The target is a DUF3846 domain-containing protein from Eubacteriales.

Target sequence: MKAIRKKPGCEPELIDIDNTLAALQTEVEGYIEVITLPYGAALICNEEGRILGLSDNGRVCGVDVVGTVLIVGTKGEEFCDVSPIDGFVEVLRHG

Starting nanobody, numbered sequentially along the chain: QVQLQESGGGLVQAGGSLRLSCAASRSDLKLPDTNWYRQPPGMQRELVATILRRGTTYYADSVKGRFTISRDRARNTVYLQMNSLKPEDTGVYYCNARALDEEPLKLLSYWGQGTQVTVSS

Here is the predicted structure of the unmutated complex.
């Protein structure tokens, strides 16, 4: 599935990632937390990121985040390709 | 499983206030991200307010400054305080909770039955 990845200190990237728990955990380097975003999107981040002392990664739609984050789409109960892409890339650049 | 129960709807005059409640009916489970939606007559369901597990809140522009979403963790209940109500706030209000299931990987969605809010002029 297409996702937007934002690493601390890096530009947002459009990536292709397997729609599996293991792939998501690898990207955020730990257990995942899922936070609702506008337009049916979801923010995926490390649920223990503050305990682990991960680097600050700005603010996404009013949520302060640490560590690598992903933005994916949702359809029903499934994760899917992120949409819109350009809008979320801009959000991640300015956060 | 988690079931959600809305309450607090009713008939109110414009300018009035209501407080909606969303309680988990089978719950030792902490409510995670919790949303209030509304469905106006003859229209699609629309997001009104969100409270995230961490306490961050979001509001639709049409209700910002008038509605407040909050959580009582001890009662496992989410509230929507609705002030300065307008006829256009009329609709059925639904509580929605989202929870991650890891095996299989799913983002589960739980809905209440809805509570009617009617705002007369």
């Amino acid at each position: 599935m297409k996702a937007i990845r934002k690493k601390p200190g890096c530009e947002p990237e459009l990536i292709d990632i397997d729609n599996t728990l293991a792939a998501l955990q690898t990207e955020v380097e730990g257990y995942i937390e899922v936070i609702t975003l506008p337009y049916g999107a979801a923010l995926i981040c490390n649920e223990e990121g503050r305990i682990l002392g991960l680097s600050d990664n700005g603010r996404v739609c009013g949520v302060d985040v640490v560590g690598t984050v992903l933005i994916v789409g949702t359809k029903g109960e499934e994760f899917c390709d992120v949409s819109p892409i350009d809008g979320f890339v801009e959000v991640l650049r300015h956060g | 499983q988690v079931q959600l129960q809305e309450s607090g709807g009713g008939l109110v005059q414009a300018g009035g206030s209501l407080r909606l409640s969303c309680a988990a009916s089978r719950s030792d489970l902490k409510l995670p991200d919790t949303n209030w939606y509304r469905q106006p007559p003859g229209m699609q369901r629309e997001l009104v307010a969100t409270i995230l597990r961490r306490g961050t809140t979001y509001y639709a522009d049409s209700v910002k400054g008038r509605f407040t979403i909050s959580r009582d963790r001890a009662r496992n209940t989410v509230y929507l305080q609705m002030n300065s109500l307008k006829p256009e706030d009329t609709g059925v209000y639904y509580c929605n909770a989202r929870a991650l299931d890891e095996e299989p990987l799913k983002l589960l969605s739980y809905w209440g039955q809805g509570t009617q809010v009617t705002v007369s002029s």

All structures and binding outcomes here are model predictions, and experiments might show otherwise.

The first step, R98L/K106N, alters the binder's CDR3, where R98 grazes target T36, T74 and G76, and K106 forms a salt bridge with target E78. Against the parent, the best design so far, the variant loses on predicted affinity and has no reliable pose. Removing positive charge near an acidic patch may be responsible, though the substitutions cannot be separated.

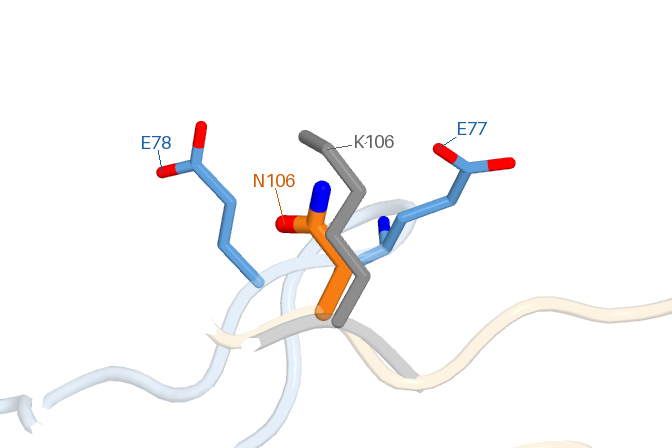
K106N beside target E77 and E78, with the old side chain gray, the new one orange and target residues blue. Dashes in these pictures mark polar contacts in a single prediction; some don't hold up in repeat predictions, and the text doesn't count them.

Y58F/L100I changes CDR2 residue Y58, which lies against target C61 and hydrogen-bonds to its backbone, and CDR3 residue L100, which packs against target I32, V34 and F79. Predicted binding trails the parent's, and the model cannot place the variant confidently. Either the missing hydroxyl or isoleucine's different branching could spoil the fit.

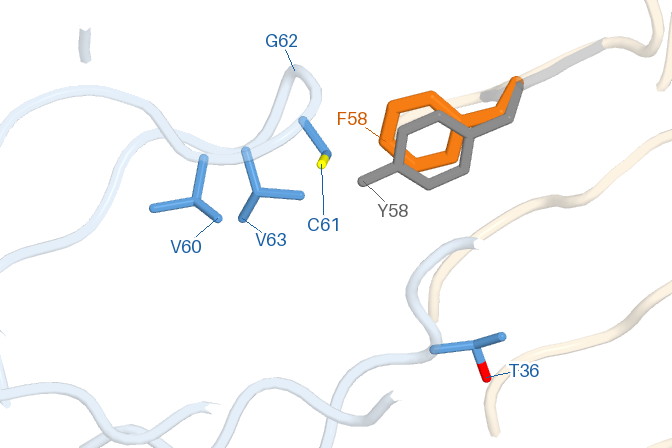
Y58F near target T36 and C61, with the variant overlaid on the parent's pose.

L108P replaces a CDR3 leucine that only brushes target E77. The predicted consequence is preserved binding, so the parent stays. Proline rests against E77 and binder R98 gains a hydrogen bond to the target's G76 backbone, with no evident net benefit.

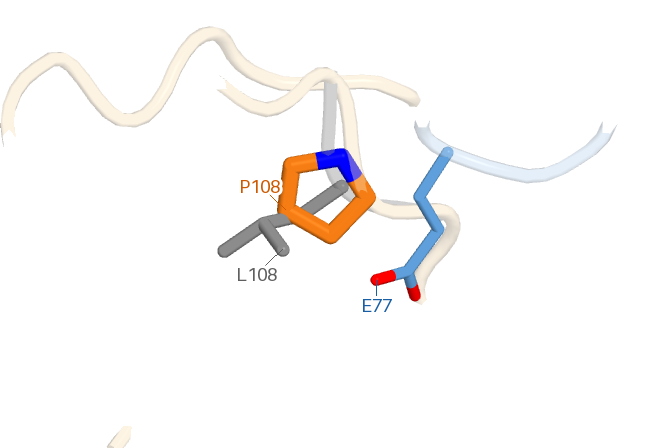
L108P beside target E77.

P32I/E102A replaces a CDR1 proline with no steady target contact and a CDR3 glutamate lying against target L21. The variant wins on predicted affinity and becomes the parent. Binder I32 packs against target V34, while A102 hardly reaches L21. Binder K30 gains a salt bridge to target E47, and R54 packs against target I35 and V63, although binder L52 leaves I35 and L107 leaves V34. Covering a hydrophobic strand residue and removing a charge beside leucine could both help.

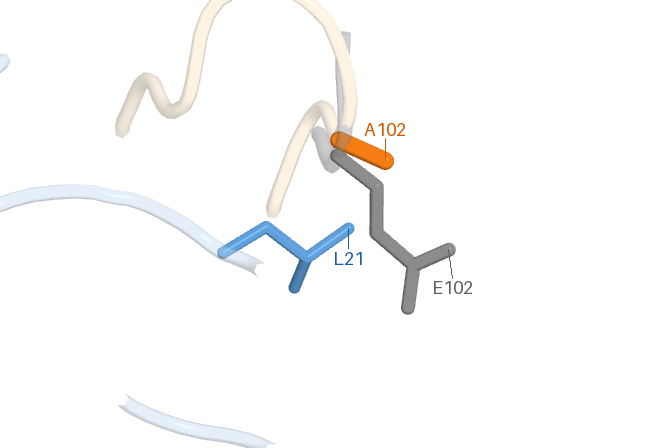
E102A beside target L21.

K106R exchanges the lysine paired with target E78 for another cation. Modelled binding resembles that of the parent, which is kept. Arginine packs and forms a salt bridge with target E77 instead, suggesting that either glutamate can serve as partner.

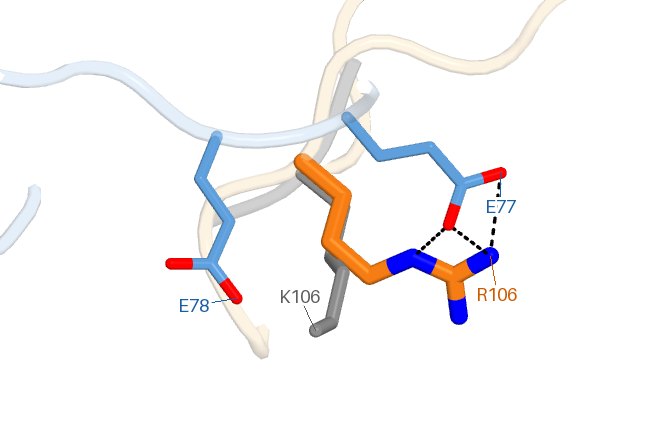
K106R with target E77 and E78.

R98Y/K106L replaces R98, now hydrogen-bonded to target T36, and the lysine bridging to target E78. Predicted binding weakens greatly, and no dependable pose emerges. As in the first step, both cations disappear together, so charge may matter without either position being singled out.

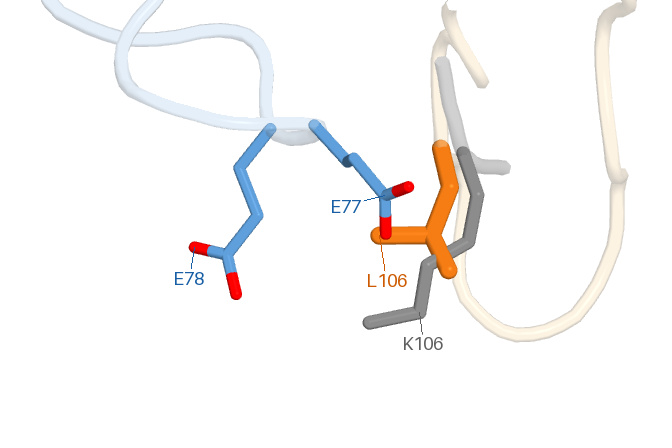
K106L with target E77 and E78.

Y58F/L105F alters Y58, which in this parent hydrogen-bonds to the target's T36 backbone, and CDR3 residue L105, which packs against target T20, L21 and F79. The variant ties on predicted affinity and is not adopted. F58 only skims target T36 and C61, F105 additionally reaches target L24, and binder L100 loses target V34. Gains and losses may cancel. This tolerance of F58 casts suspicion on L100I in the earlier pair, although the parent differs.

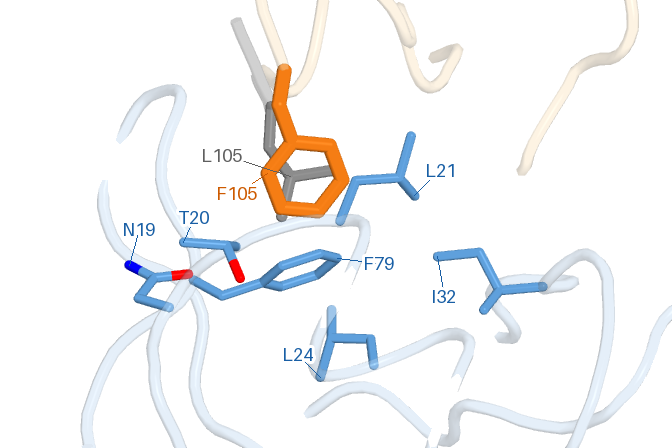
L105F among target T20, L21, L24 and F79.

L107P changes a CDR3 leucine that packs against target T74, E77 and F79 and shares a backbone hydrogen bond with E77. Computed binding falls behind the parent's. Proline touches E77, E78 and F79, but loses T74 and the hydrogen bond. Its lack of an amide hydrogen is a likely cause.

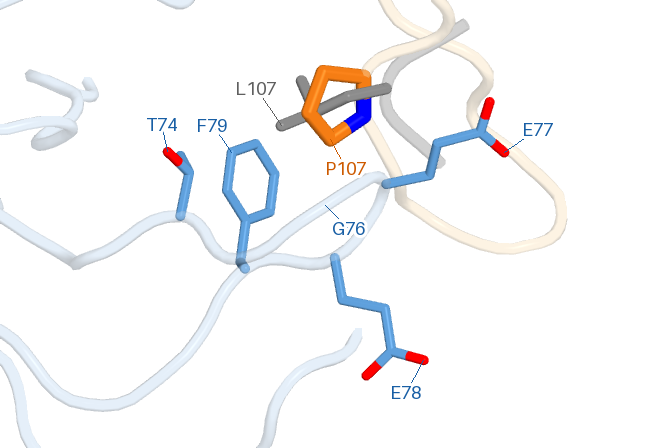
L107P with target T74, E77, E78 and F79.

R98N/A102R replaces the arginine bonded to target T36 and the alanine just touching target L21. The expected result is unchanged binding, leaving the parent in place. N98 has no lasting contact, whereas R102 packs against L21, hydrogen-bonds to the target's I32 backbone and forms a salt bridge with target E47. Either R98 is dispensable or the new arginine compensates for it.

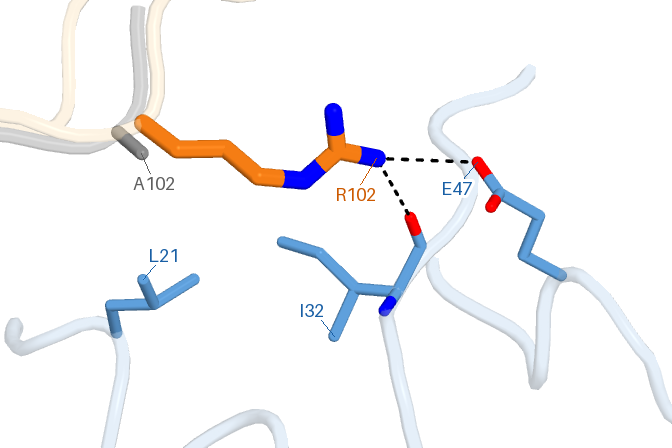
A102R with target L21, I32 and E47.

R54P/L105N alters the leucine against target T20, L21 and F79, together with CDR2 residue R54. Although near the like-charged target R50, this arginine forms a salt bridge with target E33, packs against I35 and V63, and hydrogen-bonds to the D64 backbone. The variant loses heavily on predicted affinity and lacks a credible pose. Proline cannot reproduce arginine's polar bonds, and asparagine is ill suited to a hydrophobic patch, so either could be responsible.

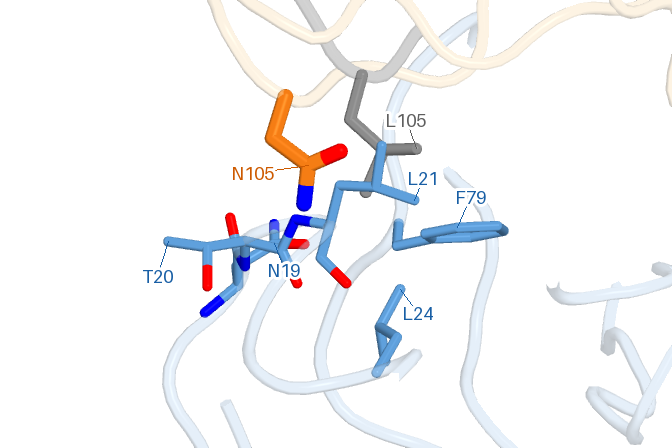
L105N with target T20, L21 and F79.

L105S changes only the leucine contacting target T20, L21 and F79. Predicted binding falls far short of the parent's, again without a trustworthy pose. Small, polar serine presumably leaves the patch uncovered, which suggests that L105N alone could explain the preceding result.

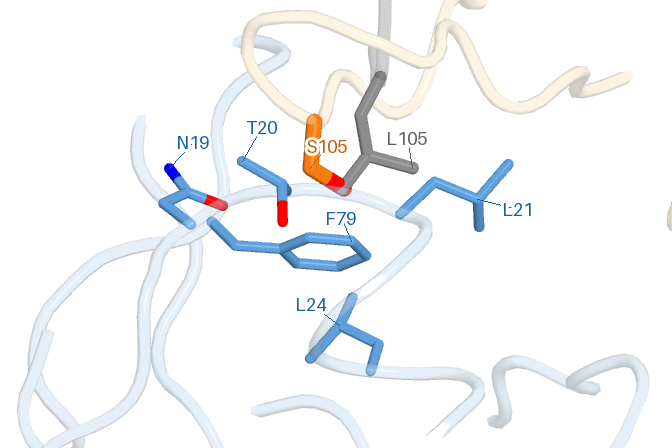
L105S with target T20, L21 and F79.

D33S replaces a CDR1 aspartate hydrogen-bonded to target T36. Binding is predicted to hold level, and the parent remains. Serine makes no steady contact and the pose shifts: binder R53 takes over from K30 in pairing with target E47, and R54 loses its salt bridge to target E33. The rearrangement may offset the missing bond.

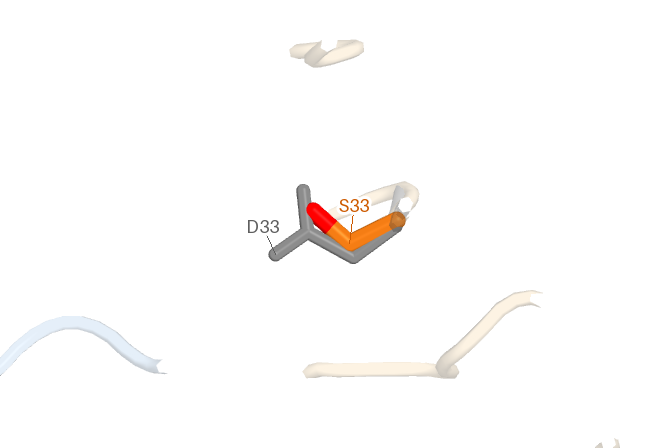
D33S, with the parent overlaid on the new pose and no target residue close enough to draw.

P104R replaces a CDR3 proline that has no consistent target contact. The variant beats the parent on predicted affinity and is carried forward. Arginine makes no steady contact either. Elsewhere, binder T56 hydrogen-bonds to the target's G62 backbone and packs against V63, and L105 reaches target L24, while L100 loses target F79. Local contacts do not explain the gain, which might reflect a freer loop or added positive charge facing an acidic target.

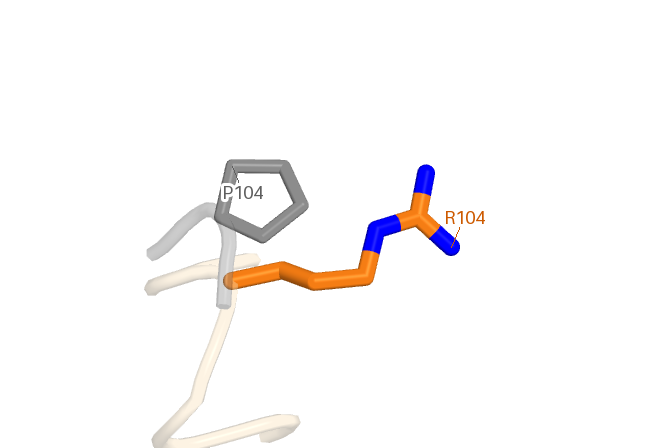
P104R, with no target residue close enough to draw.

I32P restores the original proline in place of the binder isoleucine against target V34. Modelled binding trails the parent's by a wide margin. The V34 contact disappears, as do the hydrogen bonds from binder Y58 and R98 to target T36, although D33 engages T36 more closely. This reversal isolates position 32 and suggests that isoleucine contributed to the earlier P32I/E102A gain, perhaps by helping to seat the binder along the strand.

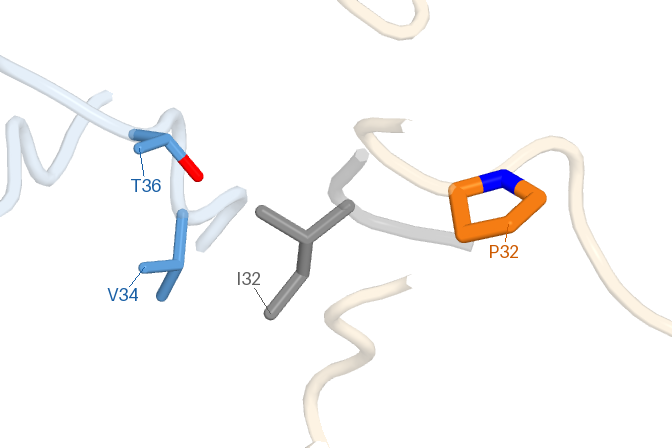
I32P with target V34 and T36.

L105Y replaces the leucine now packed against target T20, L21, L24 and F79. Predicted binding is preserved, and the parent is retained. Tyrosine keeps those contacts and adds packing and a hydrogen bond with target N19. That bond may earn little because it competes with water.

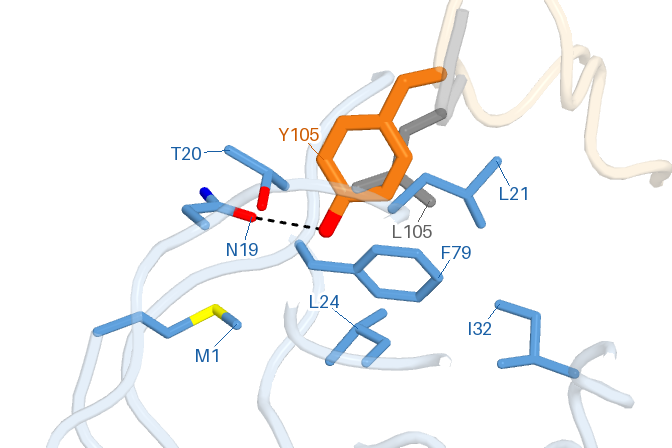
L105Y with target N19, T20, L21, L24 and F79.

L105F, now on its own, alters the same leucine over target T20, L21, L24 and F79. It ties with the parent on computed affinity and is set aside. Phenylalanine covers the patch and reaches target N19, while binder K106 loses its packing against target E78. Leucine apparently supplies enough hydrophobic bulk already.

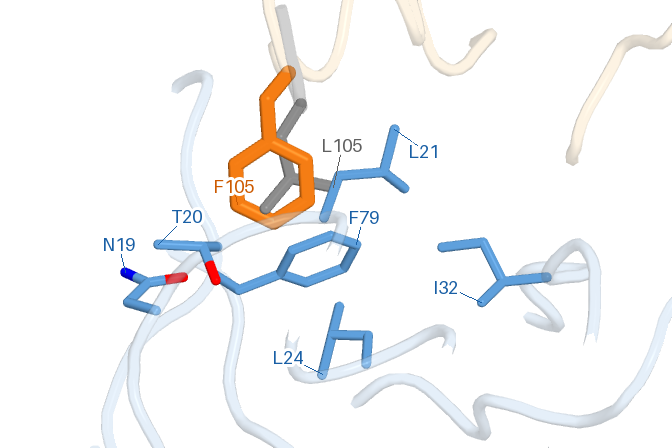
L105F with target N19, T20, L21, L24 and F79.

L52D changes a CDR2 leucine resting against target T36. Predicted binding lags behind the parent's. Aspartate scarcely touches target I35, binder T56 loses target G62 and V63, and Y58 loses its bond to the T36 backbone. A carboxylate is probably costly beside this largely nonpolar stretch, and may unsettle the rest of CDR2.

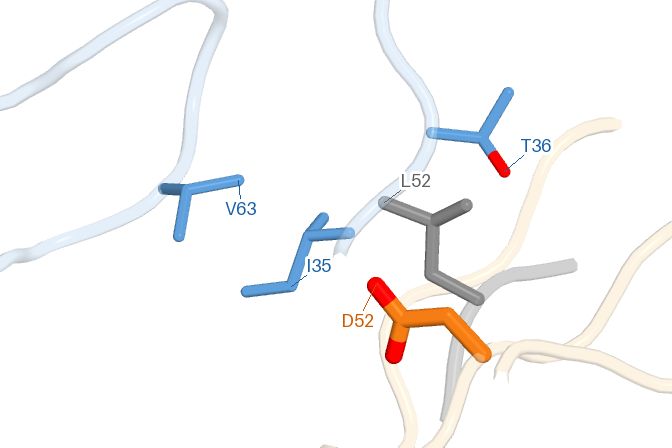
L52D with target I35, T36 and V63.

L108E replaces the leucine that lightly brushes target E77. The predicted effect on binding is neutral, so the parent stands. Glutamate makes no steady contact, and binder Y58 gains packing against target L37. As with proline, the result suggests a peripheral position.

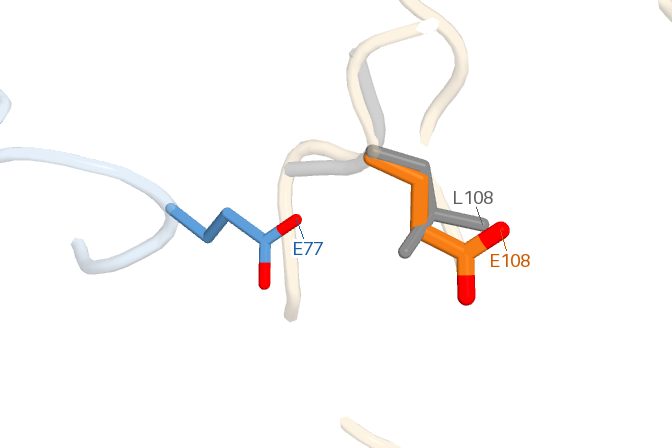
L108E beside target E77.

The best design overall carries P32I/E102A/P104R. It is predicted to bind far better than the starting nanobody, with moderate confidence in the modelled interface.

Final sequence: QVQLQESGGGLVQAGGSLRLSCAASRSDLKLIDTNWYRQPPGMQRELVATILRRGTTYYADSVKGRFTISRDRARNTVYLQMNSLKPEDTGVYYCNARALDAERLKLLSYWGQGTQVTVSS

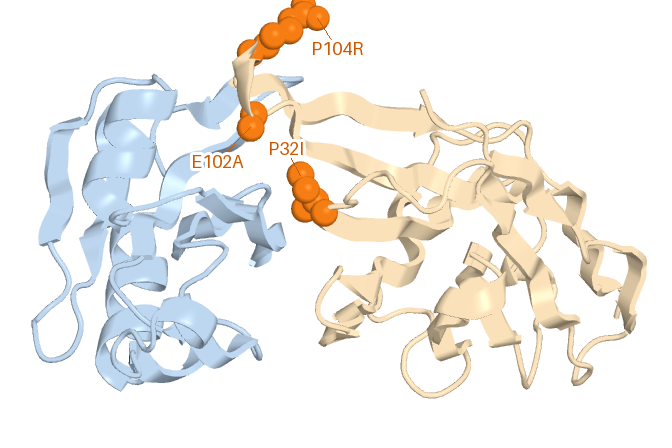
The final complex, with the target pale blue, the binder pale orange and the side chains of P32I/E102A/P104R as orange spheres.

Against this target, the predictions favor hydrophobic anchors supported by polar bonds. Binder position 32 favors isoleucine over proline against target V34. Position 105 needs a large, mainly nonpolar side chain over target T20, L21, L24 and F79, with leucine, phenylalanine and tyrosine performing alike. Leucine suits position 52 beside target T36, and position 107, where the backbone also bonds to target E77. Arginine is preferred to proline at 104, apparently indirectly.

Less firmly, since their losses come only in paired substitutions, the predictions favor keeping L100 against target I32 and V34, R54 against target E33, and a cation at 106 for target E77 or E78. Positions 33 and 108 tolerate the changes tried. The features to avoid are proline at 32 or 107, a small polar residue at 105, aspartate at 52, and removal of the positive charges at 98 and 106 together.